The site considered here on human tyrosine-protein phosphatase non-receptor type 20 (PTPN20) poses a problem of mixed chemistry. It consists mostly of loops, in which acidic and basic side chains lie close together beside hydrophobic patches, so a group that complements one residue may repel its neighbour. The binder is a 122-residue nanobody, numbered sequentially along its chain rather than by an antibody scheme. All structures and changes in binding described here are computed predictions, not measurements.

Target sequence: IMQEFMALELKNLPGEFNSGNQPSNREKNRYRDILPYDSTRVPLGKSKDYINASYIRIVNCGEEYFYIATQGPLLSTIDDFWQMVLENNSNVIAMITREIEGGIIKCYHYWPISLKKPLELKHFRVFLENYQILQYFIIRMFQVVEKSTGTSHSVKQLQFTKWPDHGTPASADSFIKYIRYARKSHLTGPMVVHCSAGIGRTGVFLCVDVVFCAIVKNCSFNIMDIVAQMREQRSGMVQTKEQYHFCYDIVLEV

Starting nanobody: EVQLVESGGGVVQPGGSLRLSCAASGFTVREYELYWYRQAAGIERELIASITYGGSTNYADSVKGRFTISRDNSENTMYLQMNSLRAEDTGLYYCVKGYRSYYDERYHLDHWGQGTLVTVSS

This is the structural model for those sequences.
């Protein structure tokens, strides 16, 4: 496990970050040093505008698993975030962070606060239709309406609230149930997954989801290969050796 | 691009008050750690106040209890309220924007304004 992680860390991947480094785009990044590769970034609209988000395609046993890995939205990027979700026809958002952790803002509250008042965006209106608070994650059902056409799109957001400020969860059970519920909820488009930076907890989610799907299909899997594929498409996926070890810990518990 | 424009400096008597403003463009002040630095003649720039991403404030010992940093997110502007001014508060006051680095877990100084002069003289 340790030797595998060190090998992943030493691998130099050729890729450029020109779009995220443009002066006009730098303030759209939550962290200056966490950027999508130009080749895999998610474009917005026909002008291919910038958002800090990456397409991730993981292949295992001939099956392709499709995700968008992204940062926690900033106040200034909320419109862009919802545009991305709608343009990619995604129906699931997996949020693996609280808005504030240890007194630090990890992600802006990008959804409507109450059932009564929608979130008004430039091109969209987002309604909170229903929510359910569980012990370890919150389920929110949104209806997103495009103002120009009246077309609507249903989105389920799943916010995992029990990831510790430091390290990884002591017990994998709650996170396993969260991932299984997210996969079960998926209907259309890539699953949108984010934490604060969109690389650490997000990487663990993607890895474990692919492994669970492989187990269901009675297929082989290789965690090192899955993480290597992710890192080719978004730099630094599964950030720490503790997170990498946690991927193995979760698989052993299943 | 990112711009920071300070205003509100001037000449004031000891014991007086001034409020400095820093109008920001090219970024949202709520989303960044922001700073006031001052530079007196012949001295290195000194950090005098900061306001974090989450709204927590910190002050140099020399200004604690006299200066208050704040921001108005609707105006995209940062302020420094300076009360009970002293001759040693004379200097050029800079508004500074930081940026977040994920891997070193620190804010770094990014952009500086041109400064606004405060002169405290009897």

In the starting model, the binder's first complementarity-determining region (CDR1) meets target Glu27, Leu74 and Leu75, while CDR2 reaches target Arg30 and Ile105. CDR3 runs along the target from Tyr31 to Ile34. Each candidate is made from the best design so far and compared with it.

## Candidate 1: CDR3 charges and position 54

The variant Gly54→Tyr + Lys97→Asn + Arg100→Asp is predicted to be a poorer binder. Beforehand, binder Gly54 has no steady contact, Lys97 forms a salt bridge with target Glu27, and Arg100 lies against target Tyr31 while pairing backbones with target Arg32. The variant cannot be placed reliably, so its contacts are unknown. Losing the salt bridge is one plausible cause, and the starting design stays.

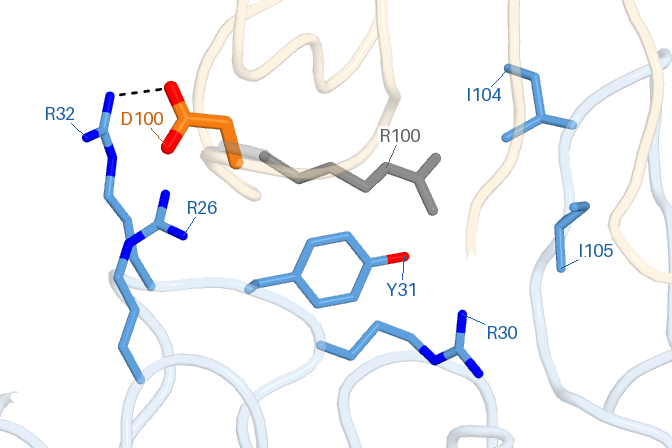
Binder swap Arg100→Asp near target Arg30, Tyr31 and Arg32, with the old side chain gray, the new one orange and target residues blue. These views use one predicted model apiece and draw its polar contacts as dashes; only those that persist from model to model count as bonds in the text.

## Candidate 2: Positions 30, 53 and 105

In the model, Arg30→Leu + Tyr53→Ser + Glu105→Ser appears to boost binding slightly. In CDR2, Tyr53 hydrogen-bonds to target Arg30 and rests on target Ile105, whereas serine only grazes target Ile104 and Ile105. Binder position 30 remains a marginal CDR1 contact, and position 105 in CDR3 has no steady partner. These contacts do not explain the small gain, but all three swaps are carried forward.

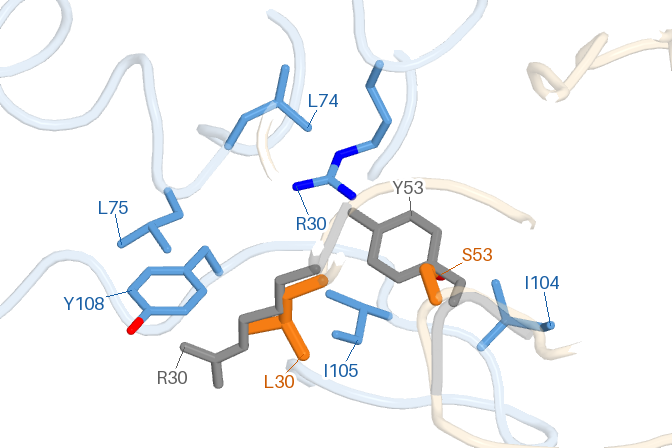
Binder swaps Tyr53→Ser and Arg30→Leu, with target Arg30, Leu75, Ile104, Ile105 and Tyr108.

## Candidate 3: Two acids in CDR3

Gly98→Asp + Ser105→Glu renders the modelled binder less sticky toward the target. Neither original residue has a steady target contact, and the variant has no dependable pose. Gly98 lies between two contacting binder residues, so a charged side chain there may disturb the loop's shape. Neither swap is kept.

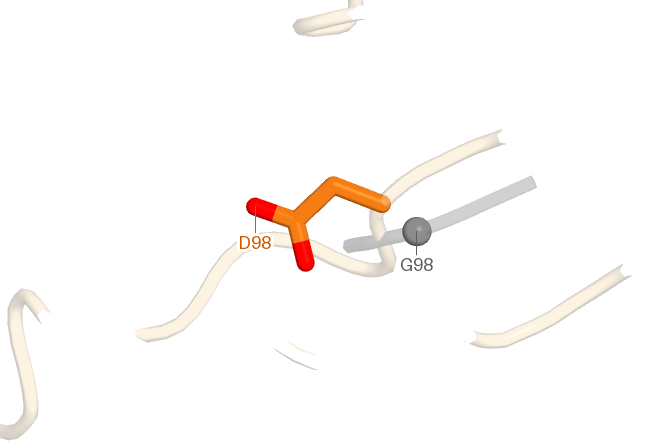
Close-up of the binder swap Gly98→Asp.

## Candidate 4: Positions 28, 30 and 105

With Thr28→Ile + Leu30→Arg + Ser105→Glu, the binder is expected to hold the target about as tightly. Light CDR1 contacts become fuller: Ile28 packs against target Leu75 and Ser76, and Arg30 against target Ile105 and Tyr108. Binder Glu105 has no steady partner. Meanwhile, binder Glu31 loses its packing with target Leu75, and binder Arg100 nears the like charge of target Lys106. Gains and losses may cancel, and the swaps are set aside.

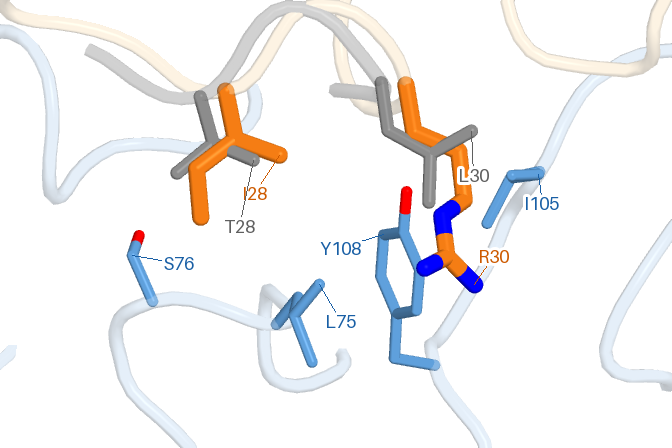
Binder swaps Leu30→Arg and Thr28→Ile, with target Leu75, Ser76, Ile105 and Tyr108.

## Candidate 5: Positions 32 and 105

Through Tyr32→Trp + Ser105→Glu, the predicted interaction is reinforced. In CDR1, Tyr32 hydrogen-bonds to both the side chain and backbone of target Glu27. Tryptophan trades those bonds for packing, and binder Lys97 now packs against that glutamate too. Because binder Glu105 still makes no steady contact, closer packing around target Glu27 is the likelier explanation, though it is not isolated. Both swaps are kept.

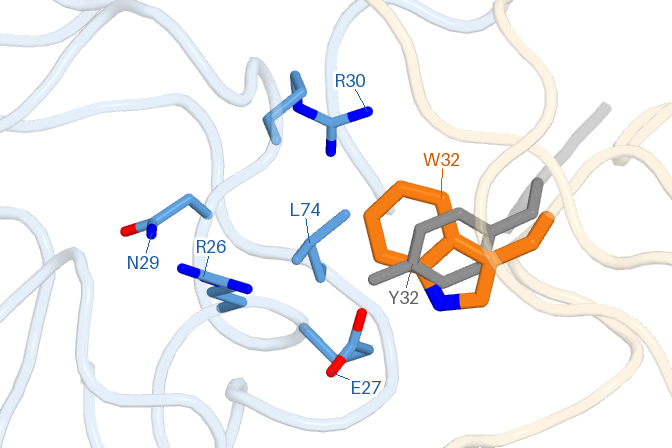
Binder swap Tyr32→Trp, with target Arg26, Glu27, Asn29, Arg30 and Leu74.

## Candidate 6: Swaps across CDR1 and CDR3

The variant Gly26→Leu + Glu31→Val + Tyr99→Asp + Ser101→His behaves in the model as a severely compromised binder. Binder Gly26 only brushes target Glu27, but Glu31 lies along target Leu74 to Ser76 and makes hydrogen bonds that a valine side chain cannot. Binder Tyr99 rests on target Arg32, and Ser101 hydrogen-bonds to target Asp33. With no reliable new pose, the loss cannot be apportioned, and all four swaps are dropped.

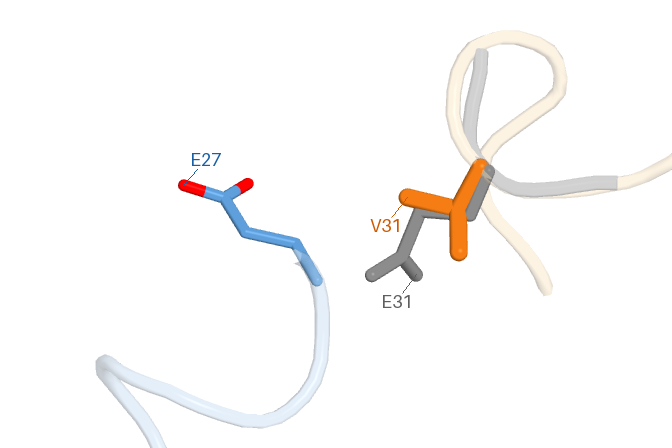
Binder swap Glu31→Val, with the old binder laid onto the new pose and target Glu27 drawn.

## Candidate 7: Swaps in all three loops

By prediction, Trp32→Tyr + Ser53→Glu + Gly54→Ser + Tyr107→Trp boosts binding greatly. Binder Tyr32 regains its hydrogen bond to the backbone of target Glu27 and also packs against that residue. In CDR2, Glu53 and Ser54 settle onto target Ile105, which their predecessors scarcely reach. Binder Arg100 gains a hydrogen bond to the Ile105 backbone, although it leaves target Ile104 and approaches the like charge of target Arg30. Binder position 107 has no steady contact in either form. A better fit around target Ile105 may underlie the gain, but the credit belongs to the four swaps together, and all are carried forward.

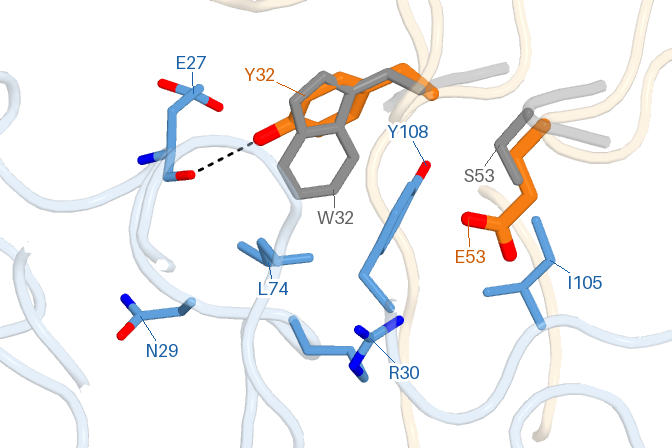
Binder swaps Trp32→Tyr and Ser53→Glu, with target Glu27, Arg30, Leu74, Ile105 and Tyr108.

## Candidate 8: Positions 30 and 53

Leu30→Tyr + Glu53→Asp leaves the modelled binder about as sticky as before. The shorter acid still lies against target Ile105, while binder position 30 loses a backbone hydrogen bond to target Tyr108. That bond seems to matter little, and the best design so far is unchanged.

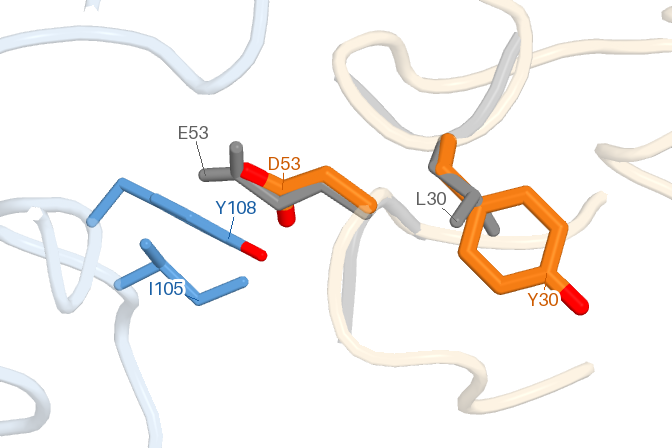
Binder swaps Glu53→Asp and Leu30→Tyr, with target Ile105 and Tyr108.

## Candidate 9: Neighbours in CDR2

With Thr52→Arg + Glu53→Asp, the binder is predicted to bind about as tightly. Neither residue at binder position 52 finds a steady partner. Asp53 keeps the packing against target Ile105, and binder Ser54 loses it without evident cost. The pair is not adopted.

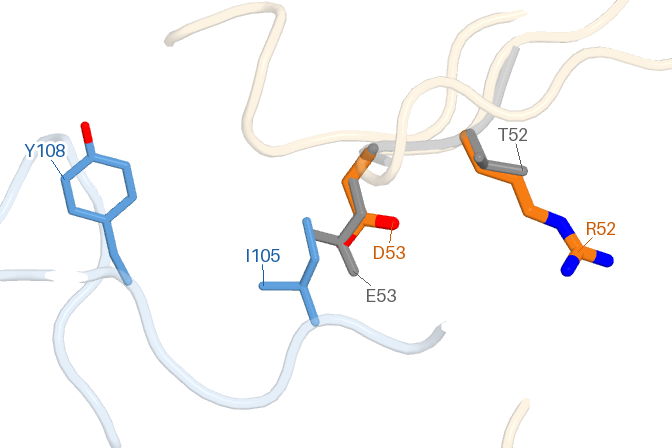
Binder swaps Glu53→Asp and Thr52→Arg, with target Ile105 and Tyr108.

## Candidate 10: Two CDR3 tyrosines

Owing to Tyr99→Glu + Tyr102→Asn, the computed interaction is badly undermined. Binder Tyr99 lies against target Arg32, while Tyr102 nestles among target Tyr31, Ile34, Ala197, Ile199 and Gln239 and hydrogen-bonds to the last. The variant has no trustworthy pose. Smaller polar side chains probably cannot replace these aromatic surfaces, even though glutamate could in principle pair with the arginine. Both tyrosines stay, their separate contributions unresolved.

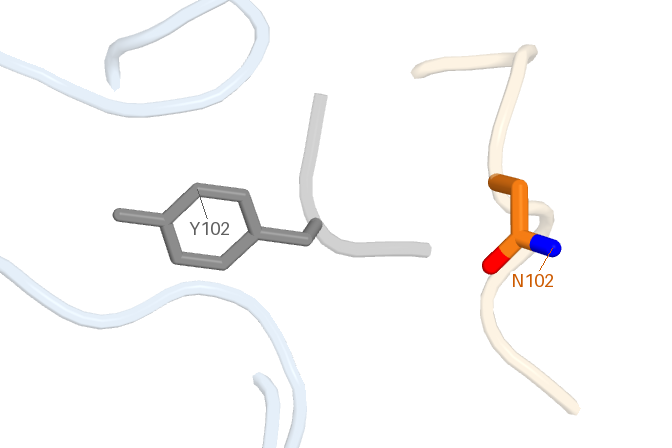
Binder swap Tyr102→Asn, with the old binder laid onto the new pose.

## Candidate 11: Positions 29 and 53

The variant Val29→Phe + Glu53→Asp is modelled as a much weaker binder. Binder position 29 has no steady target contact before or after, yet nearby Glu31 loses its packing with target Leu75 and its bonds to the backbone of Leu75 and Ser76. Binder Thr28 takes up contacts there instead, and Asp53 now only skims target Ile105. Since Asp53 is tolerated in candidates 8 and 9, the bulky phenylalanine probably distorts CDR1. Neither swap is retained.

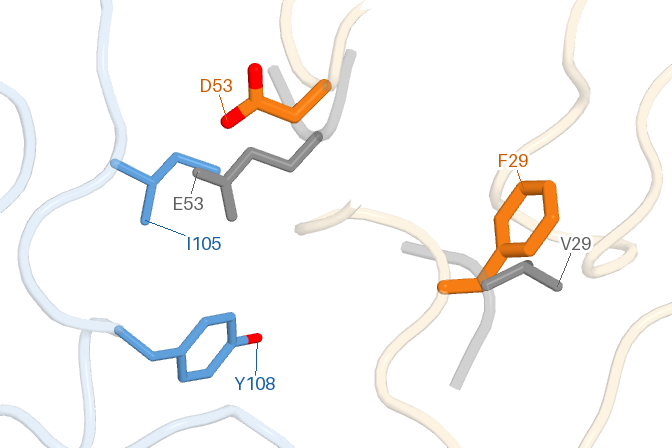
Binder swaps Glu53→Asp and Val29→Phe, with target Ile105 and Tyr108.

## Candidate 12: Positions 53 and 109

In the calculation, Glu53→Asp + Leu109→Phe appears neutral. Aspartate again preserves the contact with target Ile105, and position 109 in CDR3 engages the target with neither side chain. The best design so far stands.

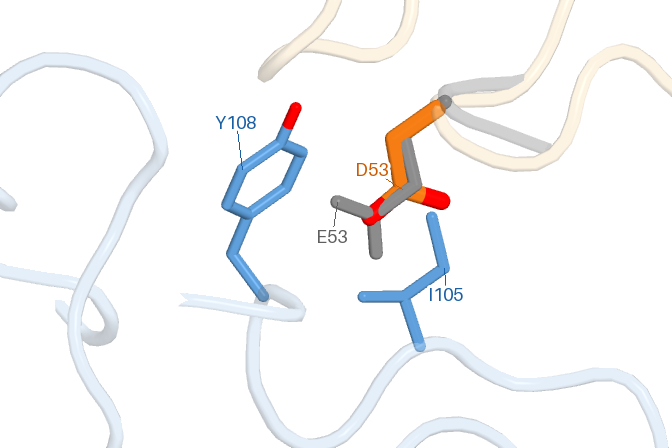
Binder swap Glu53→Asp, with target Ile105 and Tyr108.

## Candidate 13: Positions 53 and 56

Glu53→Asp + Ser56→Tyr makes the binder slightly stickier in the prediction. Binder Asp53 stays against target Ile105, and Tyr56 in CDR2 just reaches target Gly103, where serine has no steady contact. That added touch might help, but it is thin evidence for a cause. Both swaps are carried forward.

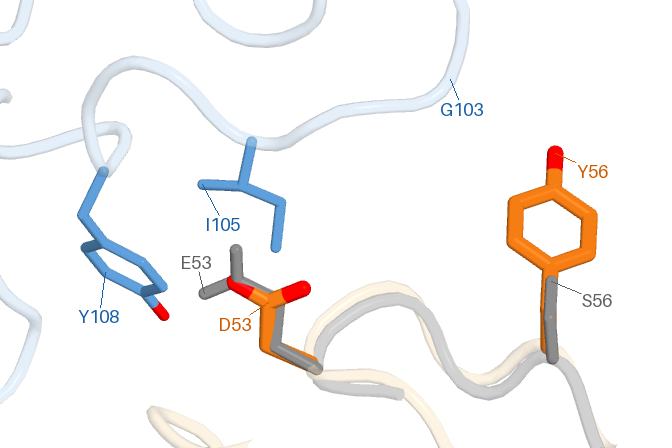
Binder swaps Glu53→Asp and Ser56→Tyr, with target Gly103, Ile105 and Tyr108.

## Candidate 14: Positions 30, 56 and 108

With Leu30→Thr + Tyr56→Ser + His108→Tyr, the binder is expected to bind about as tightly. Binder Thr30 grazes target Leu75 as leucine does, and binder position 108 in CDR3 remains without a steady partner. The touch on target Gly103 disappears, while binder Tyr103 gains packing against target Asp33. Tyr56 therefore seems dispensable in this combination, but the swaps are not adopted.

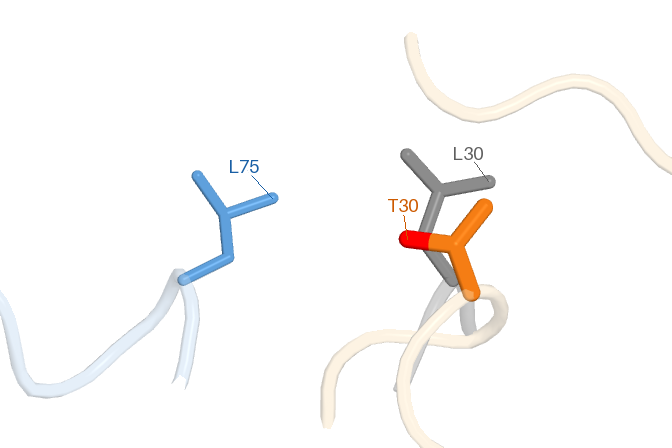
Binder swap Leu30→Thr, with target Leu75.

## Candidate 15: Position 110

Due to Asp110→Thr, the predicted interaction is severely undermined. Asp110 in CDR3 forms a salt bridge with target Arg32, which threonine hardly touches. The swap removes a like charge near target Glu27, and binder Tyr99 gains contacts with target Arg26, but binder Glu31 and Lys97 lose packing against target Leu74 and Glu27, respectively. This lone swap isolates the importance of Asp110, most plausibly through its salt bridge, and the aspartate stays.

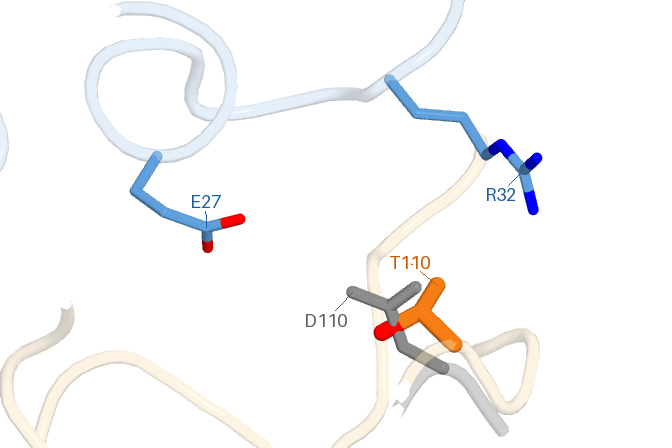
Binder swap Asp110→Thr, with target Glu27 and Arg32.

## The resulting design and the site's preferences

Candidate 13 is the best design overall, with a confidently modelled interface and far better predicted binding than the start. Its net changes are Arg30→Leu + Tyr53→Asp + Gly54→Ser + Ser56→Tyr + Tyr107→Trp.

Final sequence: EVQLVESGGGVVQPGGSLRLSCAASGFTVLEYELYWYRQAAGIERELIASITDSGYTNYADSVKGRFTISRDNSENTMYLQMNSLRAEDTGLYYCVKGYRSYYDERWHLDHWGQGTLVTVSS

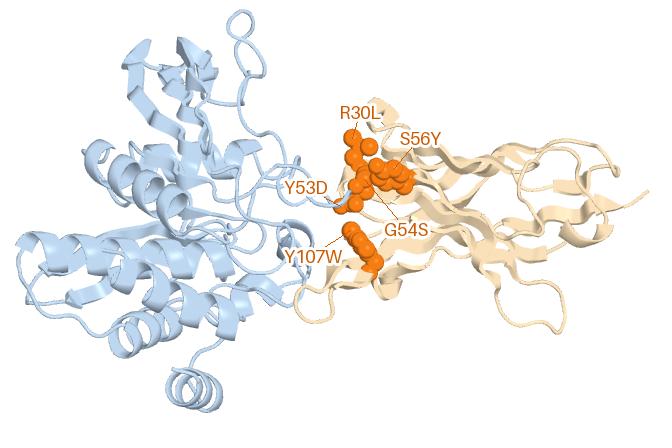
The whole final complex, with the target pale blue, the binder pale orange and side chains that differ from the start as orange spheres.

The predictions favor a binder that keeps its CDR3 contacts. The clearest case is an acid at position 110 facing target Arg32. Contacts and combined swaps also support lysine at 97 for target Glu27, tyrosine at 99 against target Arg32, and tyrosine at 102 among the largely hydrophobic residues around target Ile34 and Ile199. Binder Arg100, Ser101 and Tyr103 add hydrogen bonds to target Arg32 and Asp33.

In CDR1, the models favor glutamate at 31, bonded to target Leu75 and Ser76, and an aromatic ring at 32 against target Glu27. In CDR2, either acid at 53 suits the contact with target Ile105, alongside serine at 54, which in the final model hydrogen-bonds to the backbone of target Gly103. Binder positions 30, 52, 108 and 109 tolerate the replacements tried.

The predictions argue against removing the salt bridges or exchanging the contacting CDR3 tyrosines for small polar residues. More tentatively, they disfavor bulk at binder position 29 and an acid at 98, where residues with no steady target contact may still shape the loops that carry the interface.